# Fitting a minibinder to an antibiotic biosynthesis monooxygenase

How can a small helical protein grip a surface that mixes aromatic rings, exposed backbone and charged side chains? This site, on an antibiotic biosynthesis monooxygenase from Alphaproteobacteria, presents all three across helices, strands and loops.

Target: MYIAMNRFKVIKGMEAEFEEVWRNRPRNLHEMEGYVSFNLLKGATAEDHTLYSSHTVWQTQENFVAWTKSQQFRDSHKGAGDRKPMFLGHPNFEGFESVEGVG

Starting binder: DFFEALWKLLKKYGLEYFLFEAIQIYIYLGRLKDAAKEAREEMEDEEAFEEFKELFKKYLGEEKYNKVFN

Predicted complex (target, then binder):
């Protein structure tokens, strides 16, 4: 199992705008081999930001890598999204492979 | 660092954070040519792409720059 997360520090007060961008973002993940699930996760609210993460689950790391080579990946990264600043700093990507026998 | 500089460049030219996300994933995976291809295709402004190449060279090094662009 492979989990891909992209973390965002969304400027406080911008949460609804950020969520709407993701609500309208085209995602054809269901067409990809090994896709399991996708969720946008809302985390803790700090003084100046709210933490969010996209959370995508794949059966294997190879499935994730194949997705990065697909037209579906390219289409999902061609956004007409609002260019208004919504973040404190840049987003951060992290990928995790499940440890065998732990979980 | 490269990602901080890239972020500033994209904001300077009003480019989508989805482009940042794609480039970051490609760099994370070591797919440098794909990162450059994505930047070429989405940075229609020639000045923006030239700045991207300069950042690439400055932060990722001349060896990787030559491998990708020469």
């Amino acid at each position: 199992m492979y989990i891909a997360m992209n973390r965002f520090k969304v400027i406080k007060g911008m949460e609804a705008e950020f969520e709407e961008v993701w609500r309208n973002r085209p995602r054809n993940l269901h067409e990809m081999e090994g896709y399991v699930s996708f969720n946008l996760l809302k985390g803790a609210t700090a003084e100046d930001h709210t933490l969010y993460s996209s959370h995508t689950v794949w059966q294997t790391q190879e499935n994730f890598v194949a997705w990065t080579k697909s037209q579906q990946f390219r289409d999902s990264h061609k956004g007409a999204g609002d260019r208004k600043p919504m973040f404190l700093g840049h987003p951060n990507f992290e990928g995790f492979e499940s440890v065998e026998g732990v979980g | 660092d490269f990602f901080e500089a890239l972020w500033k460049l994209l904001k300077k030219y009003g480019l989508e954070y989805f482009l940042f996300e794609a480039i970051q994933i490609y760099i994370y995976l070591g797919r440098l040519k794909d990162a450059a291809k994505e930047a070429r295709e989405e940075m229609e402004d020639e000045e923006a792409f030239e700045e991207f190449k300069e950042l690439f060279k400055k932060y990722l090094g001349e060896e990787k720059y030559n491998k990708v662009f020469n």

Every structure and every effect of a swap here is computed, not measured. Each variant is made from the best design so far, the baseline, and compared with it. Swaps are always in the binder, and target residues are marked as such.

## 1. Phe20→His and Ala22→Arg

In the binder's second helix, Phe20 rests on target His90 and Pro91, and Ala22 on target Phe73 and His77. How do these swaps affect binding?

Result: Predicted binding strength increases, and this variant becomes the baseline. The pose shifts, and His20 keeps only target His90. Arg22 hydrogen-bonds to the target's Thr68 backbone, which may outweigh its repulsion from target Arg74, though neither swap is tested alone.

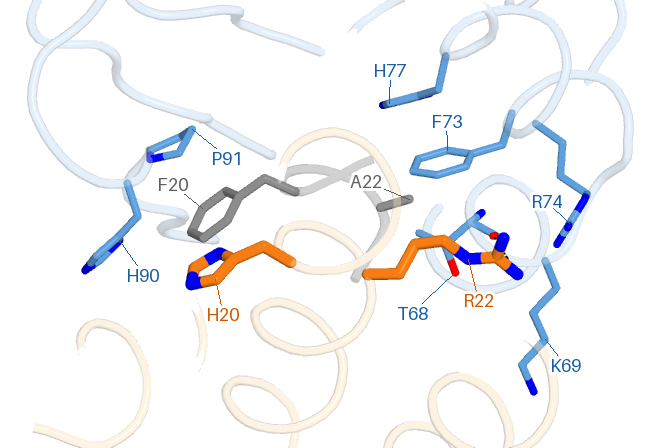
Ala22→Arg and Phe20→His near target Thr68, Phe73 and His90, with old side chains gray, new ones orange and target residues blue. In every panel, a dashed line is a polar contact in that particular model; the text goes by what most predictions agree on, which may be fewer bonds.

## 2. Arg22→Asn

Arg22 bonds to the target's Thr68 backbone and lies against its Phe73. How does this variant compare with the baseline?

Result: It falls short in predicted affinity. The pose shifts, and Asn22 retains target Phe73 but loses the hydrogen bond, probably for lack of reach.

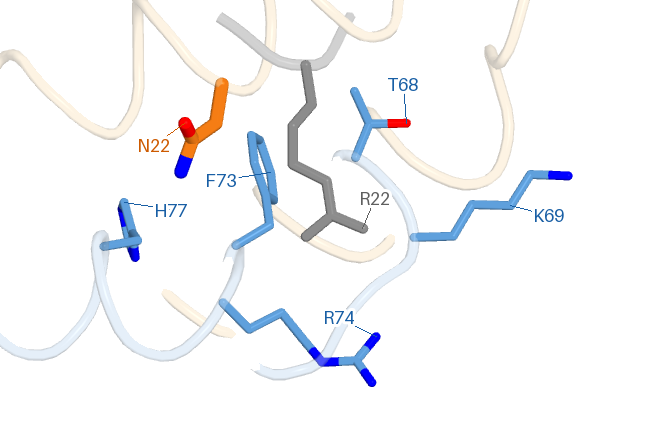
Arg22→Asn beside target Thr68, Phe73 and Arg74.

## 3. Tyr17→Trp and Leu29→Tyr

Near opposite ends of the second helix, Tyr17 meets target Ala80, Gly81 and Phe87, and Leu29 meets target Gln61. Is binding weaker after these swaps?

Result: Yes, it is predicted to be far weaker. Both larger rings find new partners, including target Phe8 for Trp17 and target Tyr2 for Tyr29. However, binder Arg22 and Tyr26 lose their hydrogen bonds to target Thr68, suggesting that the bulk disturbs the helix's fit.

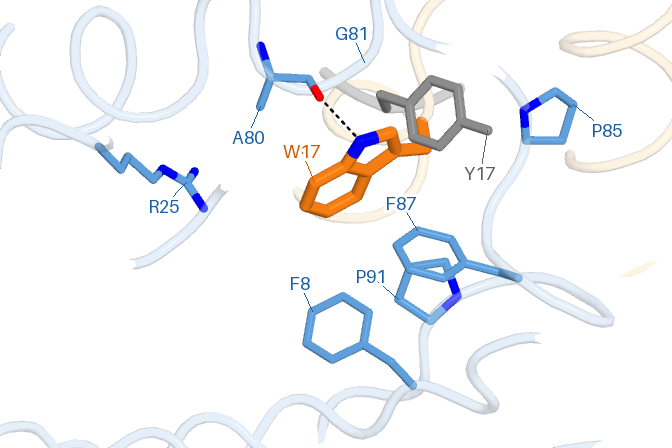
Tyr17→Trp among target Phe8, Gly81, Phe87 and Pro91.

## 4. His20→Tyr and Gln24→Phe

His20 touches target His90, while Gln24 hydrogen-bonds to the backbone of target Pro91 and Phe93. What happens to binding strength?

Result: Predicted strength drops sharply. The binder cannot be placed reliably, so its new contacts are unknown. A phenylalanine side chain cannot replace glutamine's hydrogen bonds, which is one plausible cause.

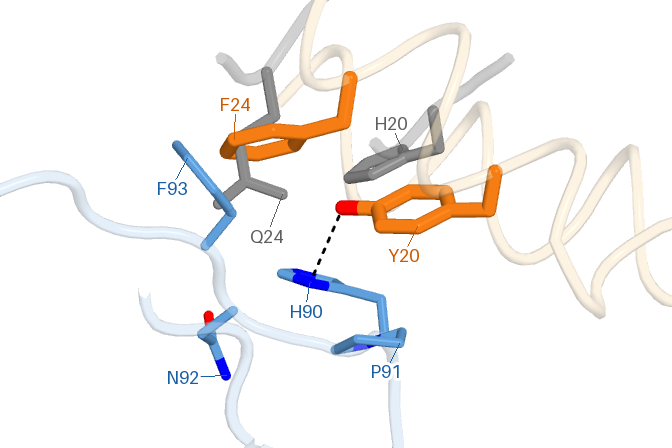
Gln24→Phe and His20→Tyr near target His90, Pro91 and Phe93.

## 5. Trp7→Ala, Arg22→His and Gln24→Phe

Trp7, in the first helix, covers target Phe87, Gly89, His90 and Pro91. Arg22 and Gln24 both bond to target backbone. How does this variant measure up?

Result: Its modelled affinity falls far below the baseline's. The pose shifts, Ala7 only grazes the loop, and Phe24 contacts target His90 without the backbone bonds. His22 bonds to target Phe73 and His77 instead of Thr68. Any of these changes could contribute.

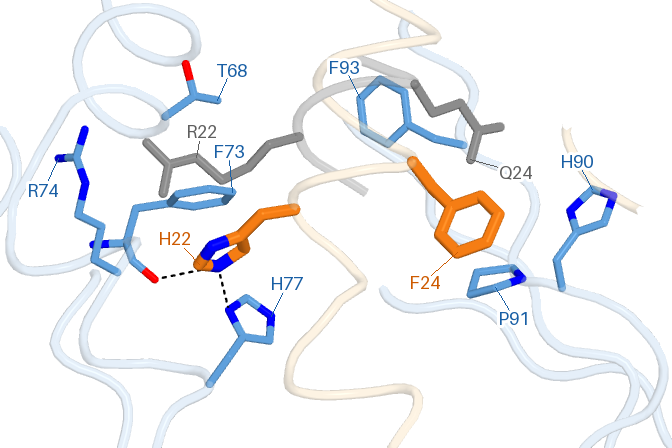
Arg22→His and Gln24→Phe with target Thr68, Phe73, His77 and His90.

## 6. Tyr28→Glu and Glu42→Trp

Tyr28 lies along the target strand from Phe93 to Gly95, bonding to the Gly95 backbone. Glu42, in the third helix, forms a salt bridge with target Arg74. Does this variant bind less well?

Result: Yes, much less well in the prediction. Glu28 reaches only target Phe93, and Trp42 just brushes target Arg74. Binder Glu41 takes up a salt bridge to that arginine, apparently without making up the losses.

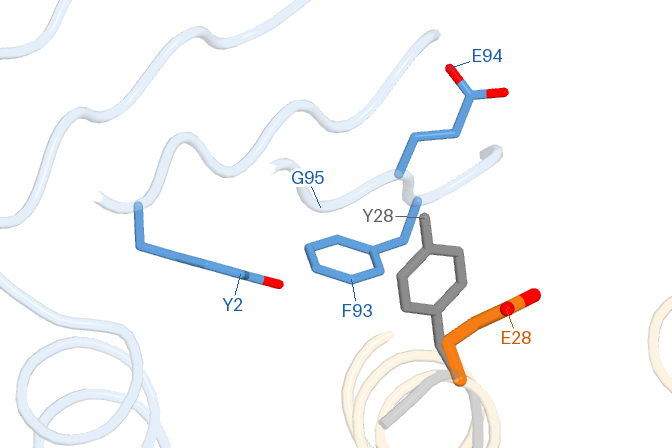
Tyr28→Glu beside target Phe93, Glu94 and Gly95.

## 7. Tyr28→Asn and Glu38→Arg

Tyr28 follows the target strand, while Glu38 has only marginal contact with target Arg74. What is the impact of these swaps?

Result: Predicted binding strength is essentially unaffected, and the baseline stays. Asn28 keeps only target Phe93, Arg38 brings a like charge near target Arg74, and binder Arg22 loses its backbone bond. The contacts do not explain this tolerance, but Tyr28 is evidently replaceable in some settings.

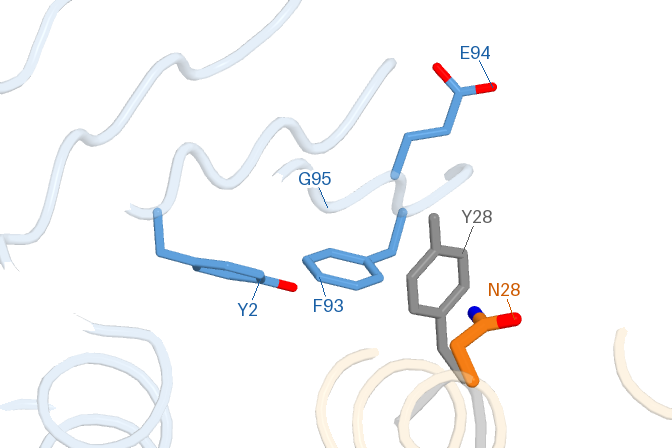
Tyr28→Asn beside target Phe93, Glu94 and Gly95.

## 8. Tyr28→Ile, Arg31→Trp and Glu42→Tyr

Tyr28 lines the strand, and Glu42 pairs with target Arg74. Arg31, in a loop, pairs with target Glu62 and touches target Val65. How does this variant compare?

Result: It falls well short in predicted affinity. Ile28 holds only target Phe93, Trp31 keeps target Val65, and Tyr42 hydrogen-bonds to target Arg74. Giving up the salt bridges may be the larger cost.

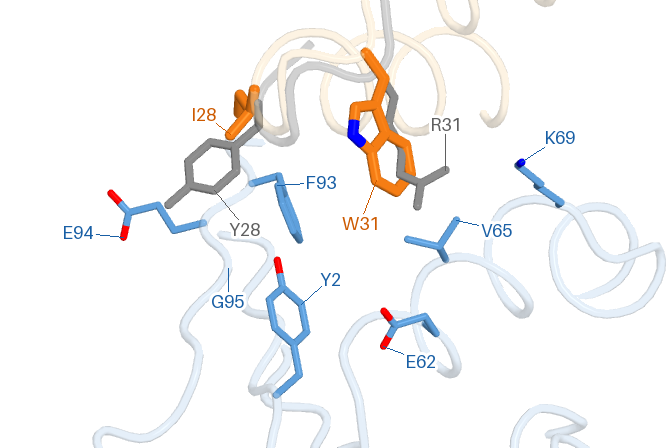
Tyr28→Ile and Arg31→Trp near target Glu62, Val65 and Phe93.

## 9. Tyr28→Phe and Glu42→Leu

These swaps remove the hydroxyl from the ring near target Gly95 and the charge facing target Arg74. Is binding worse?

Result: Yes, it is expected to be far worse. The pose shifts, Phe28 touches only target Phe93, and Leu42 has no stable partner. Since variant 7 tolerates similar losses at position 28, suspicion falls on replacing Glu42, although that change is never isolated.

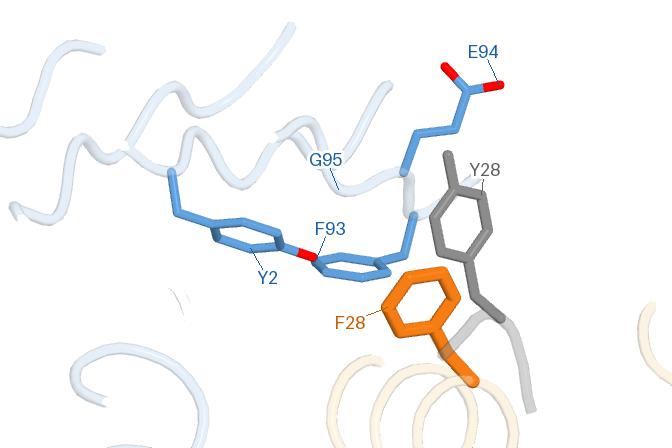
Tyr28→Phe beside target Phe93, Glu94 and Gly95.

## 10. Arg22→Lys

Arg22 bonds to the target's Thr68 backbone and sits close to its Phe73 and Arg74. How does lysine affect binding?

Result: Computed binding strength rises, and Lys22 enters the baseline. The contacts are unchanged and do not explain the gain. Perhaps lysine offers the same bond with a slimmer tip.

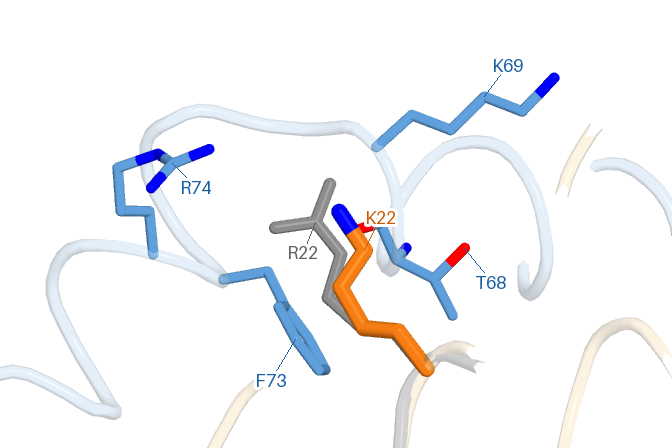
Arg22→Lys near target Thr68, Phe73 and Arg74.

## 11. Tyr17→Lys and Ile25→Val

Tyr17 touches target Ala80, Gly81 and Phe87, while Ile25 nestles among target Phe64, Thr68 and Phe93. Where does this variant stand?

Result: It trails the baseline badly in predicted affinity. The pose shifts, Lys17 meets target Asp82 and Phe87, and Val25 trades target Phe64 for Phe73. Binder Lys22 loses its backbone bond. Valine may underfill its patch, but the swaps cannot be separated.

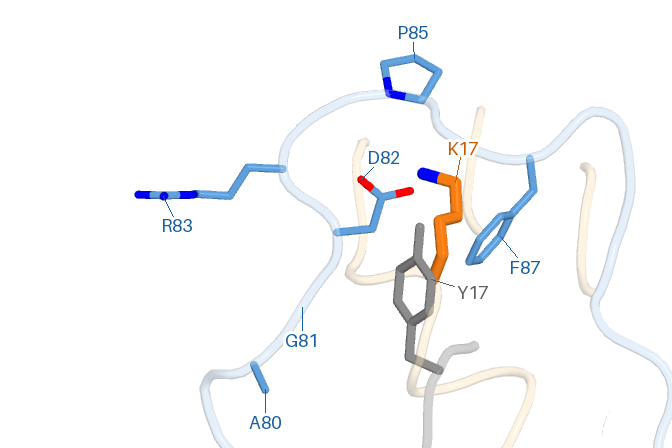
Tyr17→Lys near target Gly81, Asp82 and Phe87.

## 12. Phe18→Met and His20→Phe

Phe18 leans on target Phe73, Arg74 and His77, and His20 on target His90. Do these swaps weaken binding?

Result: No, predicted binding improves, and both carry forward. Flexible Met18 keeps the same partners, while the restored Phe20 regains target Pro91, a good nonpolar match for its ring. Binder Tyr17 also moves to hydrogen-bond with target Asn6. Either swap could account for the gain.

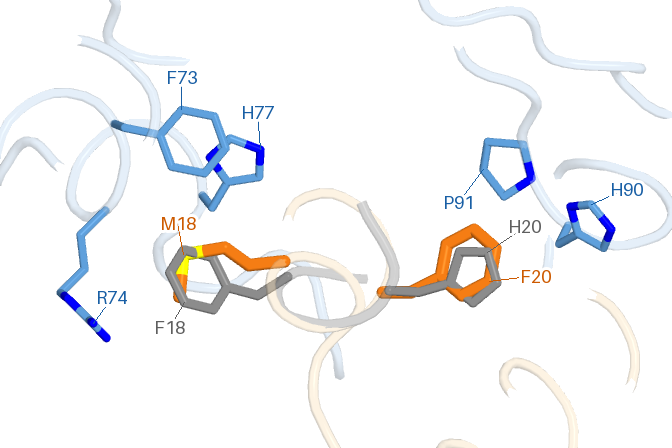
Phe18→Met and His20→Phe with target Phe73, His77, His90 and Pro91.

## 13. Glu4→Ala, Tyr28→Leu and Leu29→Asn

Glu4 skims target His90, Tyr28 runs along target Phe93 to Gly95, and Leu29 lightly contacts target Tyr2, Gln61, Phe64 and Val65. What do these swaps do?

Result: Predicted binding strength decreases greatly. Ala4 still skims target His90, Leu28 keeps only target Phe93, and Asn29 only grazes target Phe64. Binder Tyr17 also loses its bond to target Asn6. Thinning the packing at both 28 and 29 may be too much.

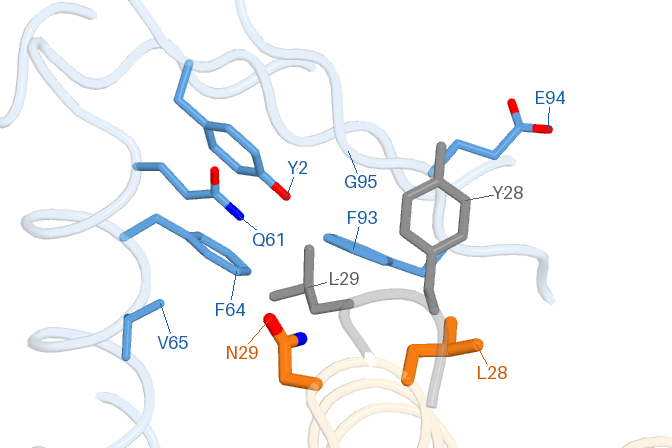
Tyr28→Leu and Leu29→Asn near target Phe64, Phe93 and Gly95.

## 14. Phe20→Gln, Glu21→His and Leu29→Ile

Phe20 covers target His90 and Pro91, Glu21 hydrogen-bonds to target His77, and Leu29 makes light contacts around target Gln61. How does this variant compare?

Result: Its expected affinity is below the baseline's. His21 preserves the bond and Ile29 remains peripheral, but Gln20 hardly reaches target His90. Binder Gln24 also loses its packing against target Asn92 and Phe93. The missing ring is a plausible cause.

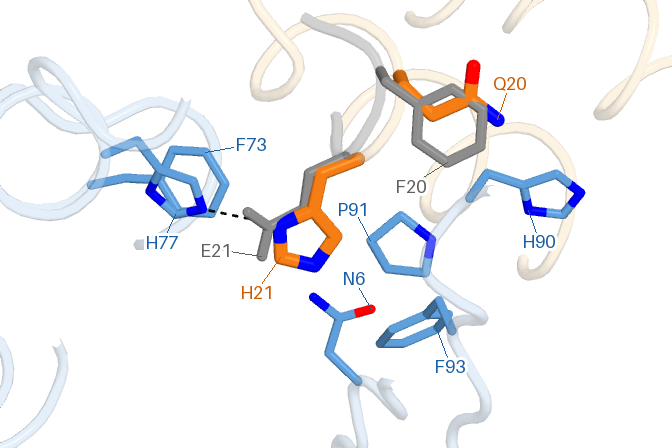
Glu21→His and Phe20→Gln near target His77, His90 and Pro91.

## 15. Tyr17→Glu, Glu44→Lys and Val68→Ala

Tyr17 bonds to target Asn6 and touches target Phe8, His77 and Pro91. Binder Glu44, in a loop, and Val68, in the last helix, have no lasting target contact. Is this variant a poorer binder?

Result: No, it is predicted to bind better and becomes the baseline. Glu17 only brushes target Phe87, and Lys44 and Ala68 remain out of contact. The contacts leave the gain unexplained, but suggest that position 17 does not need a ring.

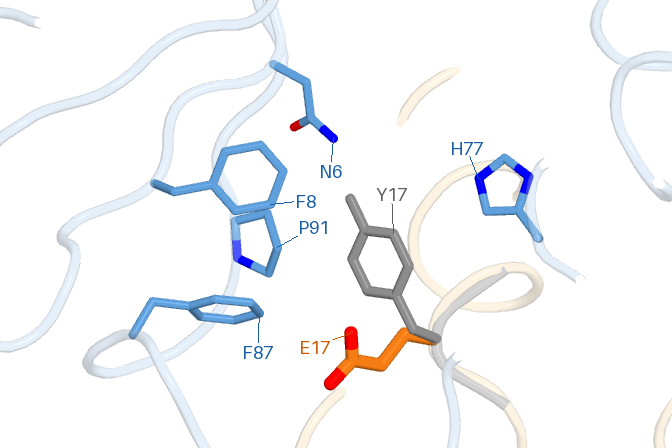
Tyr17→Glu near target Asn6, Phe8 and Phe87.

## 16. Ile25→Thr

Ile25 sits among target Phe64, Thr68 and Phe93. What is the effect of threonine here?

Result: Modelled binding strength falls steeply. Thr25 keeps the aromatic partners but loses target Thr68. A smaller, polar side chain probably fills this hydrophobic patch poorly, consistent with the decline in the variant carrying valine.

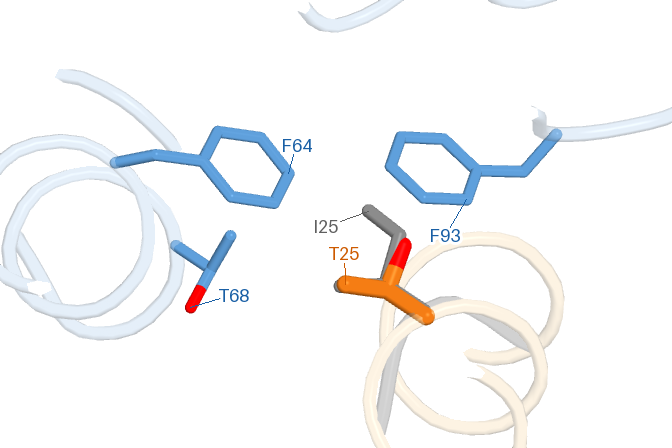
Ile25→Thr among target Phe64, Thr68 and Phe93.

## The resulting design

Variant 15 is the best overall, with a confidently modelled interface and far better predicted binding than the start. It carries Tyr17→Glu, Phe18→Met, Ala22→Lys, Glu44→Lys and Val68→Ala.

Final binder: DFFEALWKLLKKYGLEEMLFEKIQIYIYLGRLKDAAKEAREEMKDEEAFEEFKELFKKYLGEEKYNKAFN

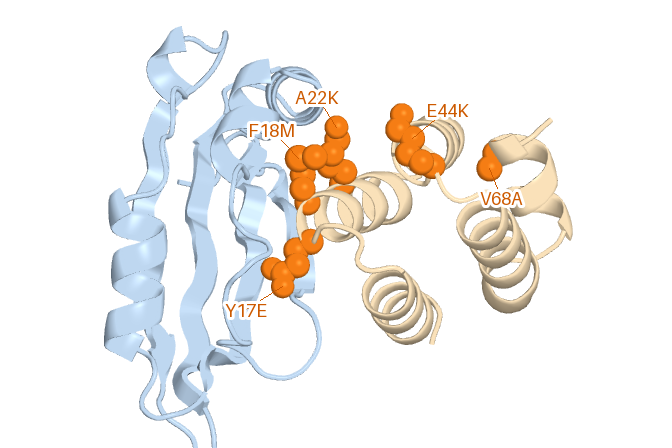
The final complex, with the target pale blue, the binder pale orange and side chains that differ from the start as orange spheres.

## What this target wants

The predictions favor an interface carried by the binder's second helix. Single swaps give the clearest evidence: hydrophobic Ile25 against target Phe64, Thr68 and Phe93, and a long hydrogen-bond donor at 22, preferably lysine, reaching the target's Thr68 backbone.

With less certainty, they favor aromatic Trp7 and Phe20 over target His90 and Pro91, Gln24 bonding to the target's Pro91 and Phe93 backbone, and acidic Glu42 opposite target Arg74. Met18 and Glu21 meet target Phe73 and His77, and Tyr26 bonds to target Thr68. Tyr28 along the strand is worth keeping, though one variant manages without it.

The predictions argue against shrinking Ile25, shortening residue 22, placing phenylalanine at 24, removing the charge at 42, or enlarging 17 and 29 together.